The target is a GrpB family protein from Inconstantimicrobium porci, or possibly one domain of it.

Target sequence: MSSRIVAIINKKIAIQILCYGSQDKEYFQLVAFRDYLNNHDDVAKQYEQLKIKLAQKKYKVEYDCLNSMFDIYHKSENYDKIDELKIMLLELLSKSNKYEYHTLVYKYIKMYDMQNKKDELQDIVNFMINLNKKIV

Starting binder sequence: MSAEERARIREELRKEISEVLDEIKEVAKKNHISAFKLIMKIYFIKELYQRGDFDSTREGLREIRRIIPEVKRELQ

Predicted structure:
Amino acid sequence: MSSRIVAIINKKIAIQILCYGSQDKEYFQLVAFRDYLNNHDDVAKQYEQLKIKLAQKKYKVEYDCLNSMFDIYHKSENYDKIDELKIMLLELLSKSNKYEYHTLVYKYIKMYDMQNKKDELQDIVNFMINLNKKIV
Amino acid sequence: MSAEERARIREELRKEISEVLDEIKEVAKKNHISAFKLIMKIYFIKELYQRGDFDSTREGLREIRRIIPEVKRELQ
């Protein structure tokens, strides 16, 4: 159960030794935290669940931010910024294929359709088809 | 169901998802909005597939394949 959390902490300890040595105060703090979690399975489970919830909140905040930036740039007709935002969105999709990001891609598709930008439409739809062909 | 049969079904559905995406690519040549709505349905079908719910995956793919001719007819 806590093996994933311990593995993350062990990786940080290894990086700490490589960069700062085993006598660094931060190294000892990481080891003490690891040892505490190893001896308290219930706390380790709670800590892991909290980290999952925080990561989920981060995704929602990132989506809300990107979605709001789209609306602002679209209303102000700042198409250079919308293009920069699209690049960021597609990079995020490549790293994490979340449904919320698909809904923002849909806003781009509607925008490009209204503008009759057929090349941009074809490119983004092809990108999304290829992205969704990746099955792990 | 045997582990061998389940592995065979998993591979068959993996290939079918890719084939349906190719069919959606043909829809996109005529209507990008309709094609993208189908891609969003594929997203959820992939989640069912990854969870191992192969009956629901197959049903979802059958539904998309039923819709594709209707979408192509509307675009002509």
């Amino acid at each position: 159960m806590s093996s994933r959390i311990v593995a993350i902490i062990n990786k940080k300890i290894a990086i700490q030794i490589l960069c700062y040595g085993s006598q660094d105060k931060e190294y000892f703090q990481l080891v003490a935290f690891r040892d505490y979690l190893n001896n308290h399975d219930d706390v380790a489970k709670q800590y892991e669940q909290l980290k999952i919830k925080l990561a989920q909140k981060k995704y929602k905040v990132e989506y809300d931010c990107l979605n709001s930036m789209f609306d602002i740039y679209h209303k102000s007709e700042n198409y250079d910024k919308i293009d920069e935002l699209k690049i960021m969105l597609l990079e995020l999709l490549s790293k994490s294929n979340k449904y919320e990001y698909h809904t923002l891609v849909y806003k781009y598709i509607k925008m490009y359709d209204m503008q009759n930008k057929k090349d941009e439409l074809q490119d983004i739809v092809n990108f999304m088809i290829n992205l969704n062909k990746k099955i792990v | 169901m045997s582990a061998e049969e389940r592995a065979r079904i998993r591979e068959e559905l993996r290939k079918e998802i890719s084939e349906v995406l190719d069919e959606i690519k043909e829809v996109a040549k005529k209507n990008h909005i309709s094609a993208f709505k189908l891609i969003m349905k594929i997203y959820f079908i992939k989640e069912l597939y990854q969870r191992g719910d192969f009956d629901s995956t197959r049903e979802g793919l059958r539904e998309i394949r039923r819709i594709i001719p209707e979408v192509k007819r509307e675009l002509q």

The site is mostly helical and runs from N97 to the target's last residue, V136. It mixes aromatic and aliphatic side chains, such as Y99, Y106, M128 and I129, with polar and charged ones, such as D113, N132 and K133. The binder meets it with two helices. Residues numbered 97 and above are always the target's, and lower numbers are the binder's.

None of these binders has been made or tested, so every structure and binding effect is a prediction. Each design is built on and compared with the baseline, the leading binder at that point, beginning with the starting sequence.

What does L21M+I33R do? L21, in the binder's first helix, rests against the target's N132 and K133, and I33, in the second, against Y106 and D113. Predicted affinity falls sharply. M21 keeps the old contacts and adds I129, while R33 leaves Y106, reaches K110 and forms a salt bridge with D113. The new charge pair may not repay the lost nonpolar contact, though either edit could be responsible.

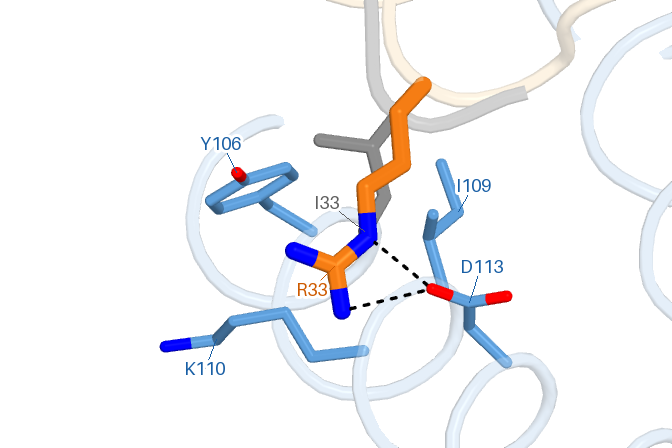
I33R near the target's Y106, I109, K110 and D113, with the old side chain gray, the new one orange and target residues blue. Only one of the repeated predictions is pictured each time, with dashes for its possible hydrogen bonds; the description keeps to bonds found in a majority of the models.

How does L21F+A28L fare? L21 lies against N132 and K133, and nearby A28 only grazes the target's Q122 and V125. Predicted binding is much weaker. F21 keeps leucine's partners and L28 settles against Q122 and V125, but the binder's H32 loses V125. The added bulk may disturb the fit of the first helix.

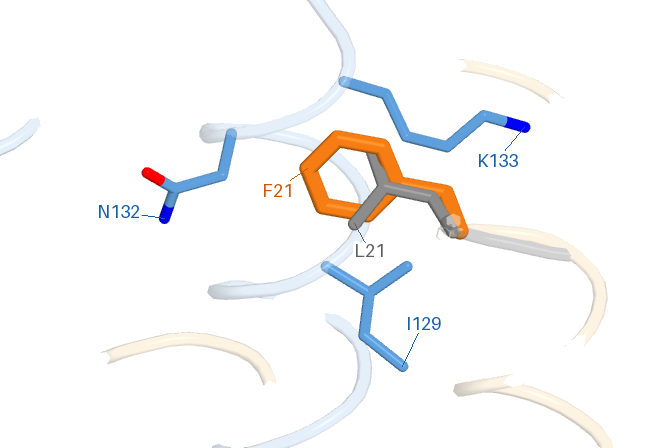
L21F near the target's I129, N132 and K133, with the old binder laid onto the new pose.

What about H32S+K37M? In the second helix, H32 touches the target's L121 and V125 and hydrogen-bonds to Q122, while K37 brushes Y106. Predicted affinity is essentially unchanged. S32 keeps only L121, and M37 lies against Y106. Either the histidine contributes little or the methionine makes up for it.

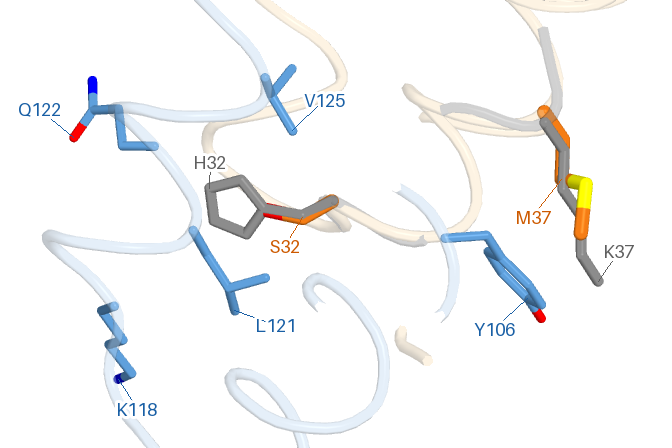
H32S+K37M with the target's Y106, K118, L121, Q122 and V125.

What happens with I17H+Y49V? I17 and Y49, one on each helix, both contact the target's I135. The modelled interaction gets weaker. H17 merely skims N132, V49 makes no lasting contact, and the binder's K46 loses its hydrogen bond to the N132 backbone. A more polar residue and a shorter one probably leave the target's hydrophobic end poorly covered.

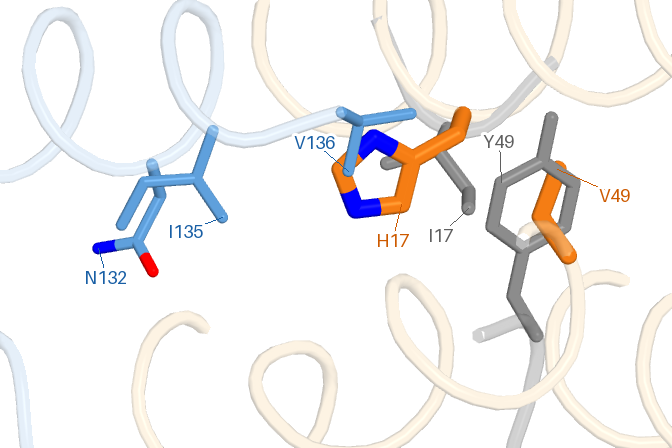
I17H+Y49V with the target's N132, I135 and V136.

And L21F+I24T? L21 sits against N132 and K133, and I24, a turn along, lightly touches the target's I129. This design is predicted to bind far more weakly. It cannot be placed reliably on the target, so no contacts explain the result. F21 is shared with an earlier large loss, which casts suspicion on it.

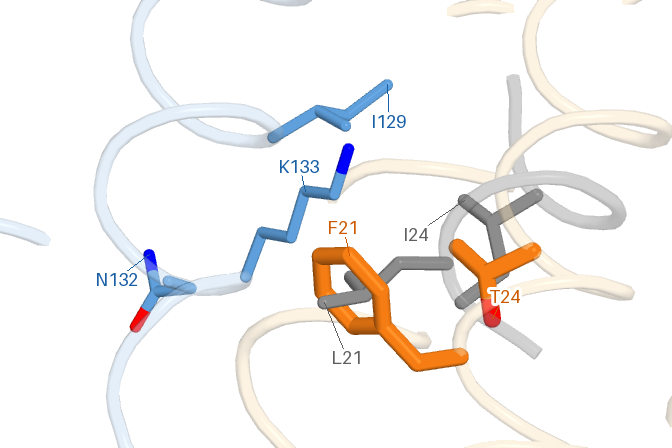
L21F+I24T with the target's I129, N132 and K133.

Where does S18Y+L21M lead? S18 makes glancing contact with the target's K133, and L21 meets both N132 and K133. The pair is predicted to impair binding severely. Y18 reaches I135, but M21 keeps only N132, and the salt bridge between the binder's D22 and K133 disappears. Losing the hold on that lysine is a plausible cause.

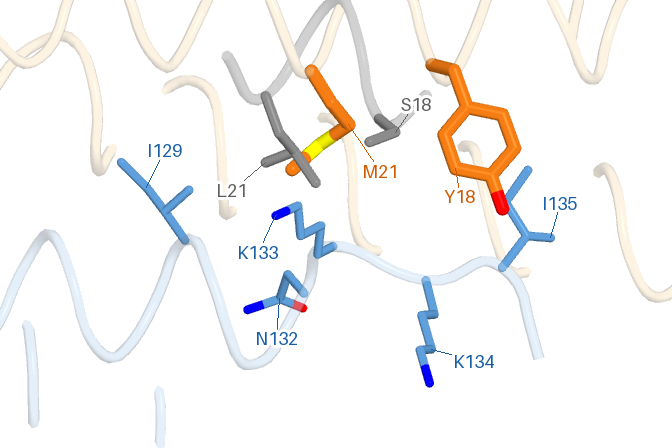
S18Y+L21M with the target's I129, N132, K133, K134 and I135.

What is the effect of I17A+L21Y? I17 leans on the target's I135, and L21 on N132 and K133. Predicted affinity falls steeply, and no dependable binding arrangement emerges. Shortening one hydrophobic side chain and making its neighbor a bulky ring may spoil the fit of this face.

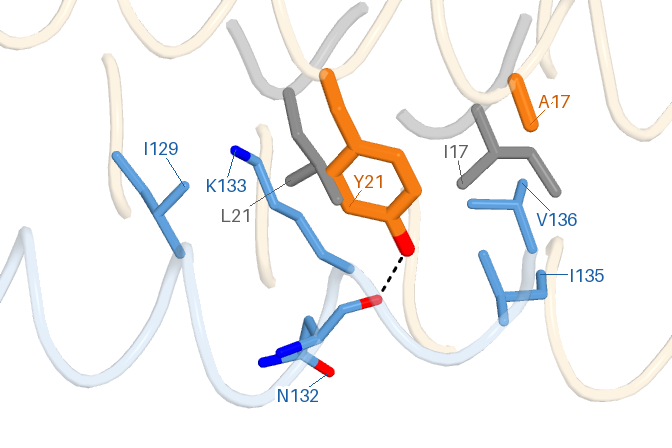
I17A+L21Y with the target's I129, N132, K133, I135 and V136.

How about L21Q+K37N? Both edits install amides, one where L21 meets N132 and K133, the other where K37 grazes the target's Y106. The modelled interaction gets much weaker, with the binder's position left uncertain. Flexible, aromatic and polar replacements for L21 have all accompanied large losses. Leucine's compact, branched shape may suit this spot, although it is never edited alone.

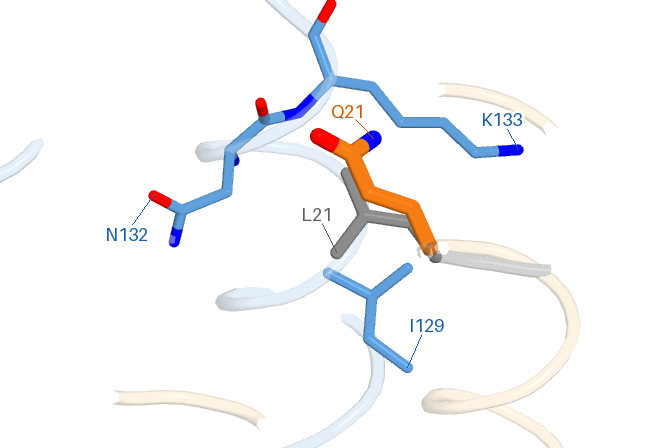
L21Q near the target's I129, N132 and K133, with the variant laid onto the earlier design's pose.

What comes of K25Y+K46M? K25, in the first helix, lies against the target's I129. K46, in the second, touches N132 and hydrogen-bonds to the backbone of N132 and K134. Predicted binding is weaker. Y25 still meets I129, and M46 trades the hydrogen bonds for contact with I135 and V136, keeping N132. The binder's I17 and Y49 shift from I135 to V136. These contacts do not show which edit is costly.

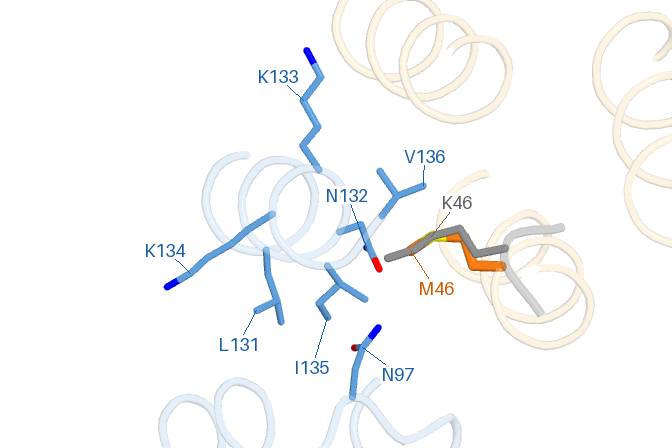
K46M with the target's N97, L131 and N132 through V136.

How does H32G+K46M compare? H32 contacts the target's L121, V125 and Q122, while K46 touches N132 and bonds to the backbone there and at K134. This design is predicted to bind more tightly, and both edits enter the baseline. G32 only brushes L121 and V125. M46 again lies against N132, I135 and V136, and the binder's R14 and I17 meet V136. Methionine plausibly suits this nonpolar end, and Y25 may explain the previous loss, but glycine could also contribute here.

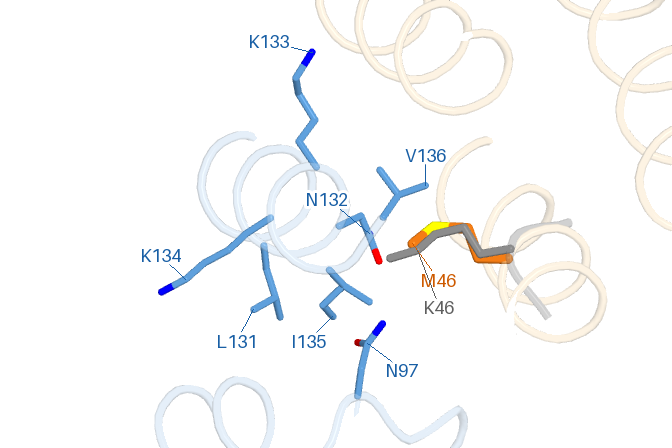
K46M beside the target's N97, L131 and N132 through V136.

What does F36I+F44D change? In the second helix, F36 nestles among the target's H102, V105, Y106, I109 and M128, and F44 rests on Y99. Predicted affinity falls a long way, and the model finds no trustworthy placement. Isoleucine probably cannot fill the ring's space, and aspartate puts charge where an aromatic contact was.

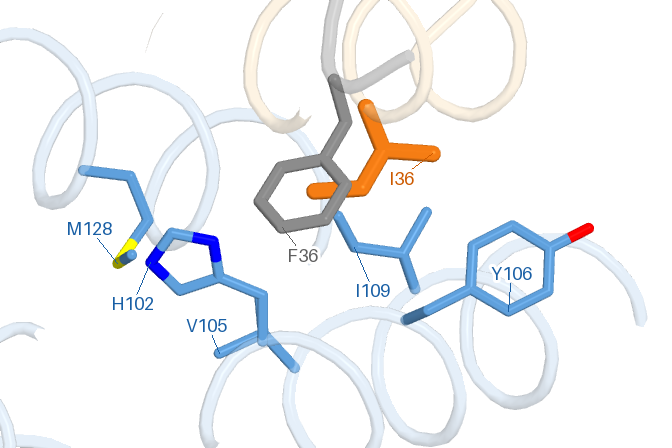
F36I with the target's H102, V105, Y106, I109 and M128.

And K25R+A28L? In the first helix, K25 contacts the target's I129, and A28 just reaches Q122, V125 and I129. The modelled interaction gets stronger, and both edits join the baseline. R25 keeps I129 and hydrogen-bonds to N126 and N130, despite the positive K133 nearby. L28 fits against Q122, V125 and N126. Arginine's reach and leucine's larger surface may both help. The earlier loss with A28L came with F21 and H32 present, so context may matter.

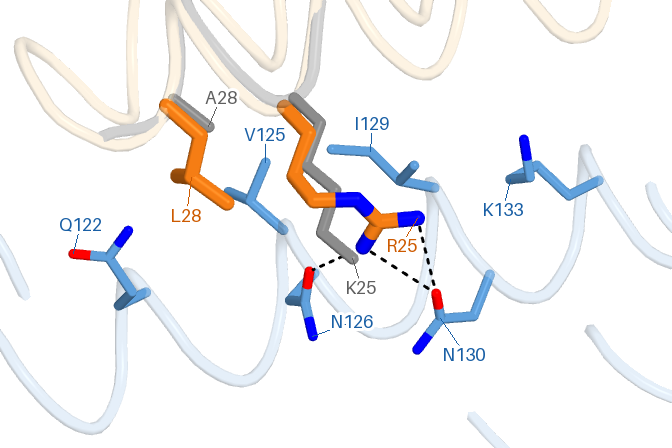
K25R+A28L with the target's Q122, V125, N126, I129, N130 and K133.

What follows from I33V+R51K? In the second helix, I33 now touches the target's D113, while R51 has no persistent partner on the target. Predicted binding stays about level, and the baseline is kept. V33 meets I109 and D113, and K51 remains out of contact. Both edits preserve the side chain's character, which probably explains the tolerance.

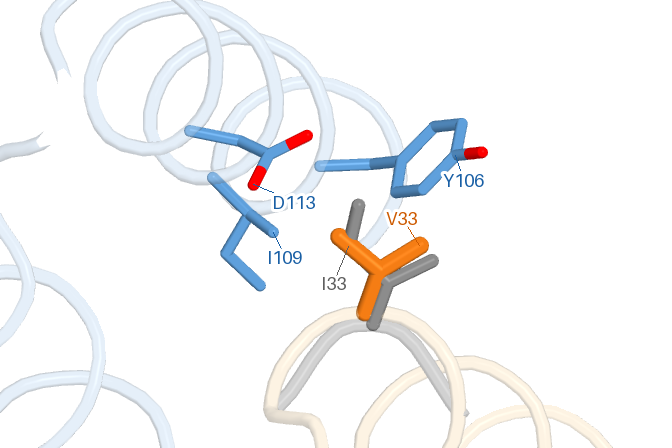
I33V with the target's Y106, I109 and D113.

How does I39V+Y43N turn out? I39 sits against the target's M128 and I129. Y43 lies along N97, K98, Y99 and H102, hydrogen-bonding to the backbone of N97 and Y99. The edits are predicted to impair binding greatly. V39 loses M128, and N43 keeps only H102 while bonding to N132. The binder's M40 also loses Y99. New hydrogen bonds, including one from the binder's E47 to the Y99 backbone, apparently cannot replace so much packing.

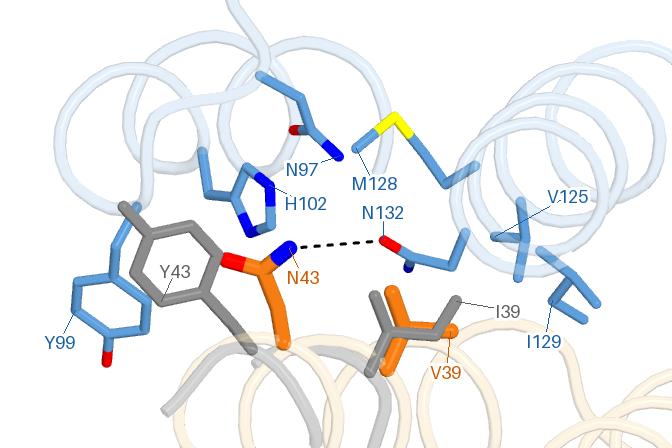
I39V+Y43N with the target's N97, Y99, H102, V125, M128, I129 and N132.

What about D22E+A35D? D22, in the first helix, forms a salt bridge with the target's K133, and A35, in the second, grazes V125. Predicted binding is far weaker. The binder adopts a different pose, with E22 skimming I129 and D35 making no stable contact. A charge beside nonpolar V125 may be unwelcome, or the longer acid may pair poorly with K133.

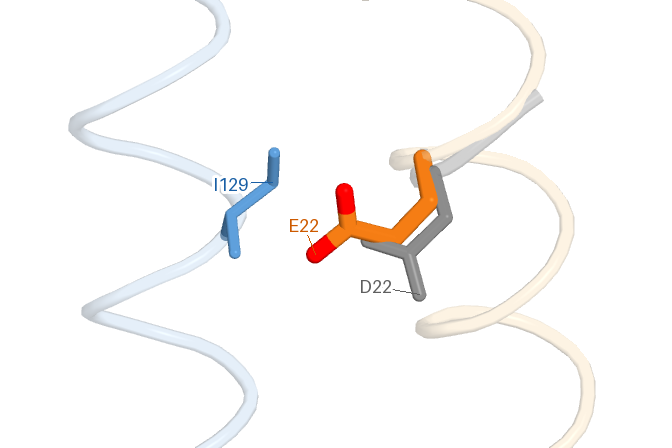
D22E near the target's I129, with the old binder laid onto the new pose.

What happens with F36P+F44G? F36 occupies the hollow lined by the target's H102, V105, Y106, I109 and M128, and F44 contacts Y99. This design is predicted to bind much more weakly, and its docking is unresolved. Both rings are gone, and proline and glycine also tend to destabilize helices, so the fold itself may suffer.

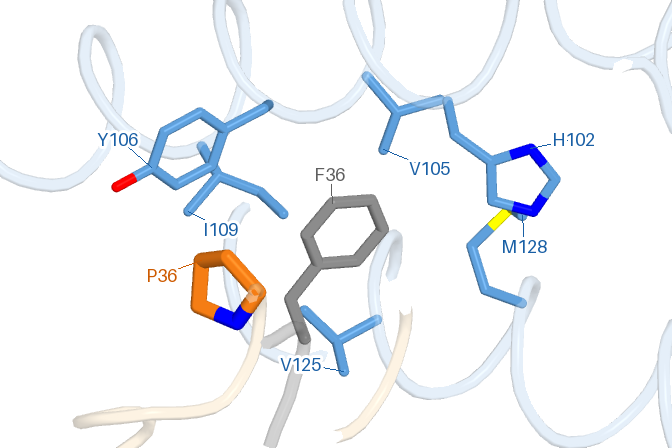
F36P near the target's H102, V105, Y106, I109, V125 and M128, with the variant laid onto the earlier design's pose.

How does I17A+F36Y do? I17 now rests on the target's V136, and F36 sits among H102, V105, Y106, I109 and M128. Predicted affinity falls heavily. Y36 keeps those contacts, adds V125 and hydrogen-bonds to H102. However, A17 hardly reaches V136, the binder's Y49 loses V136, and M46 loses N132. The cost could lie in that loosened end or in burying a hydroxyl among largely nonpolar neighbors.

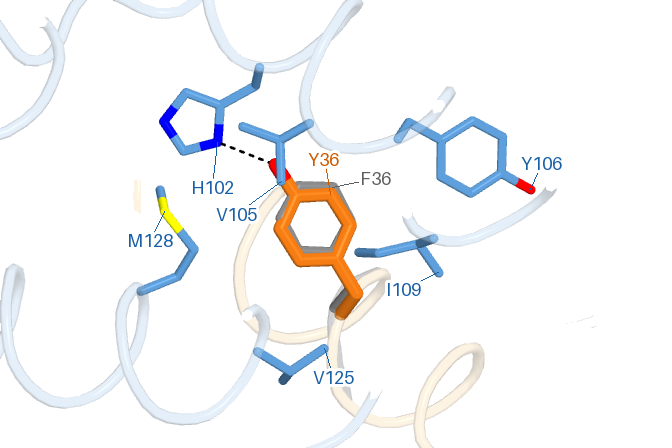
F36Y with the target's H102, V105, Y106, I109, V125 and M128.

What does S18D+K37Y bring? In this baseline S18 hydrogen-bonds to the target's K133, and K37 lightly touches Y106. The modelled interaction gets far weaker, and no credible bound arrangement is found. Aspartate could in principle pair with the lysine and tyrosine with the ring, so the loss remains unexplained.

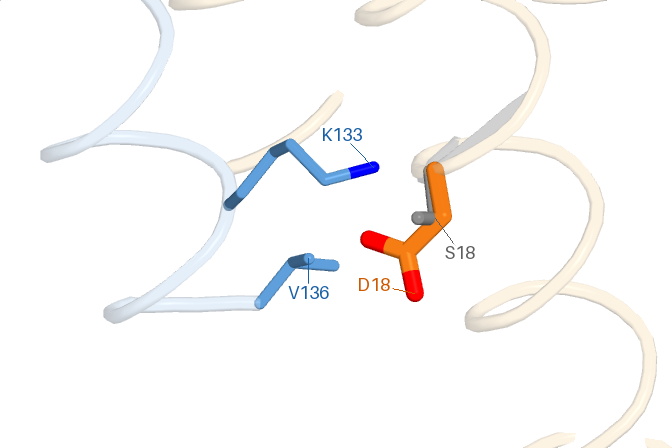
S18D near the target's K133 and V136, with the variant laid onto the earlier design's pose.

The best design overall carries K25R+A28L+H32G+K46M. It is predicted to bind more tightly than the starting binder, and its interface is modelled with confidence.

Final binder sequence: MSAEERARIREELRKEISEVLDEIREVLKKNGISAFKLIMKIYFIMELYQRGDFDSTREGLREIRRIIPEVKRELQ

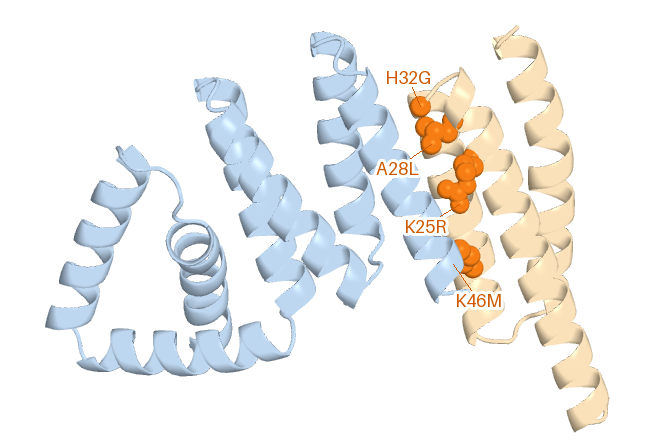
The final complex, with the target pale blue, the binder pale orange and side chains that differ from the start as orange spheres.

What, then, does this target want from a binder? Since the edits come in pairs, preferences at single positions are inferences. On the second helix, the predictions favor phenylalanine at 36 among the target's H102, V105, Y106, I109 and M128, and I39 against M128 and I129. They also favor Y43 along the N97 loop, with M40 and F44 on Y99. Position 33 accepts isoleucine or valine, and 32 can be small.

On the first helix, they favor leucine at 21 against the target's N132 and K133, with S18 and D22 bonding to that lysine. Arginine at 25 reaches N126 and N130, and leucine at 28 covers Q122 and V125. Around the target's I135 and V136, they favor substantial hydrophobic side chains, as in the binder's I17, M46 and Y49.

They argue against replacing L21, shrinking I17 or the aromatic residues, placing acids beside nonpolar target residues, and giving up broad packing for a new hydrogen bond or salt bridge.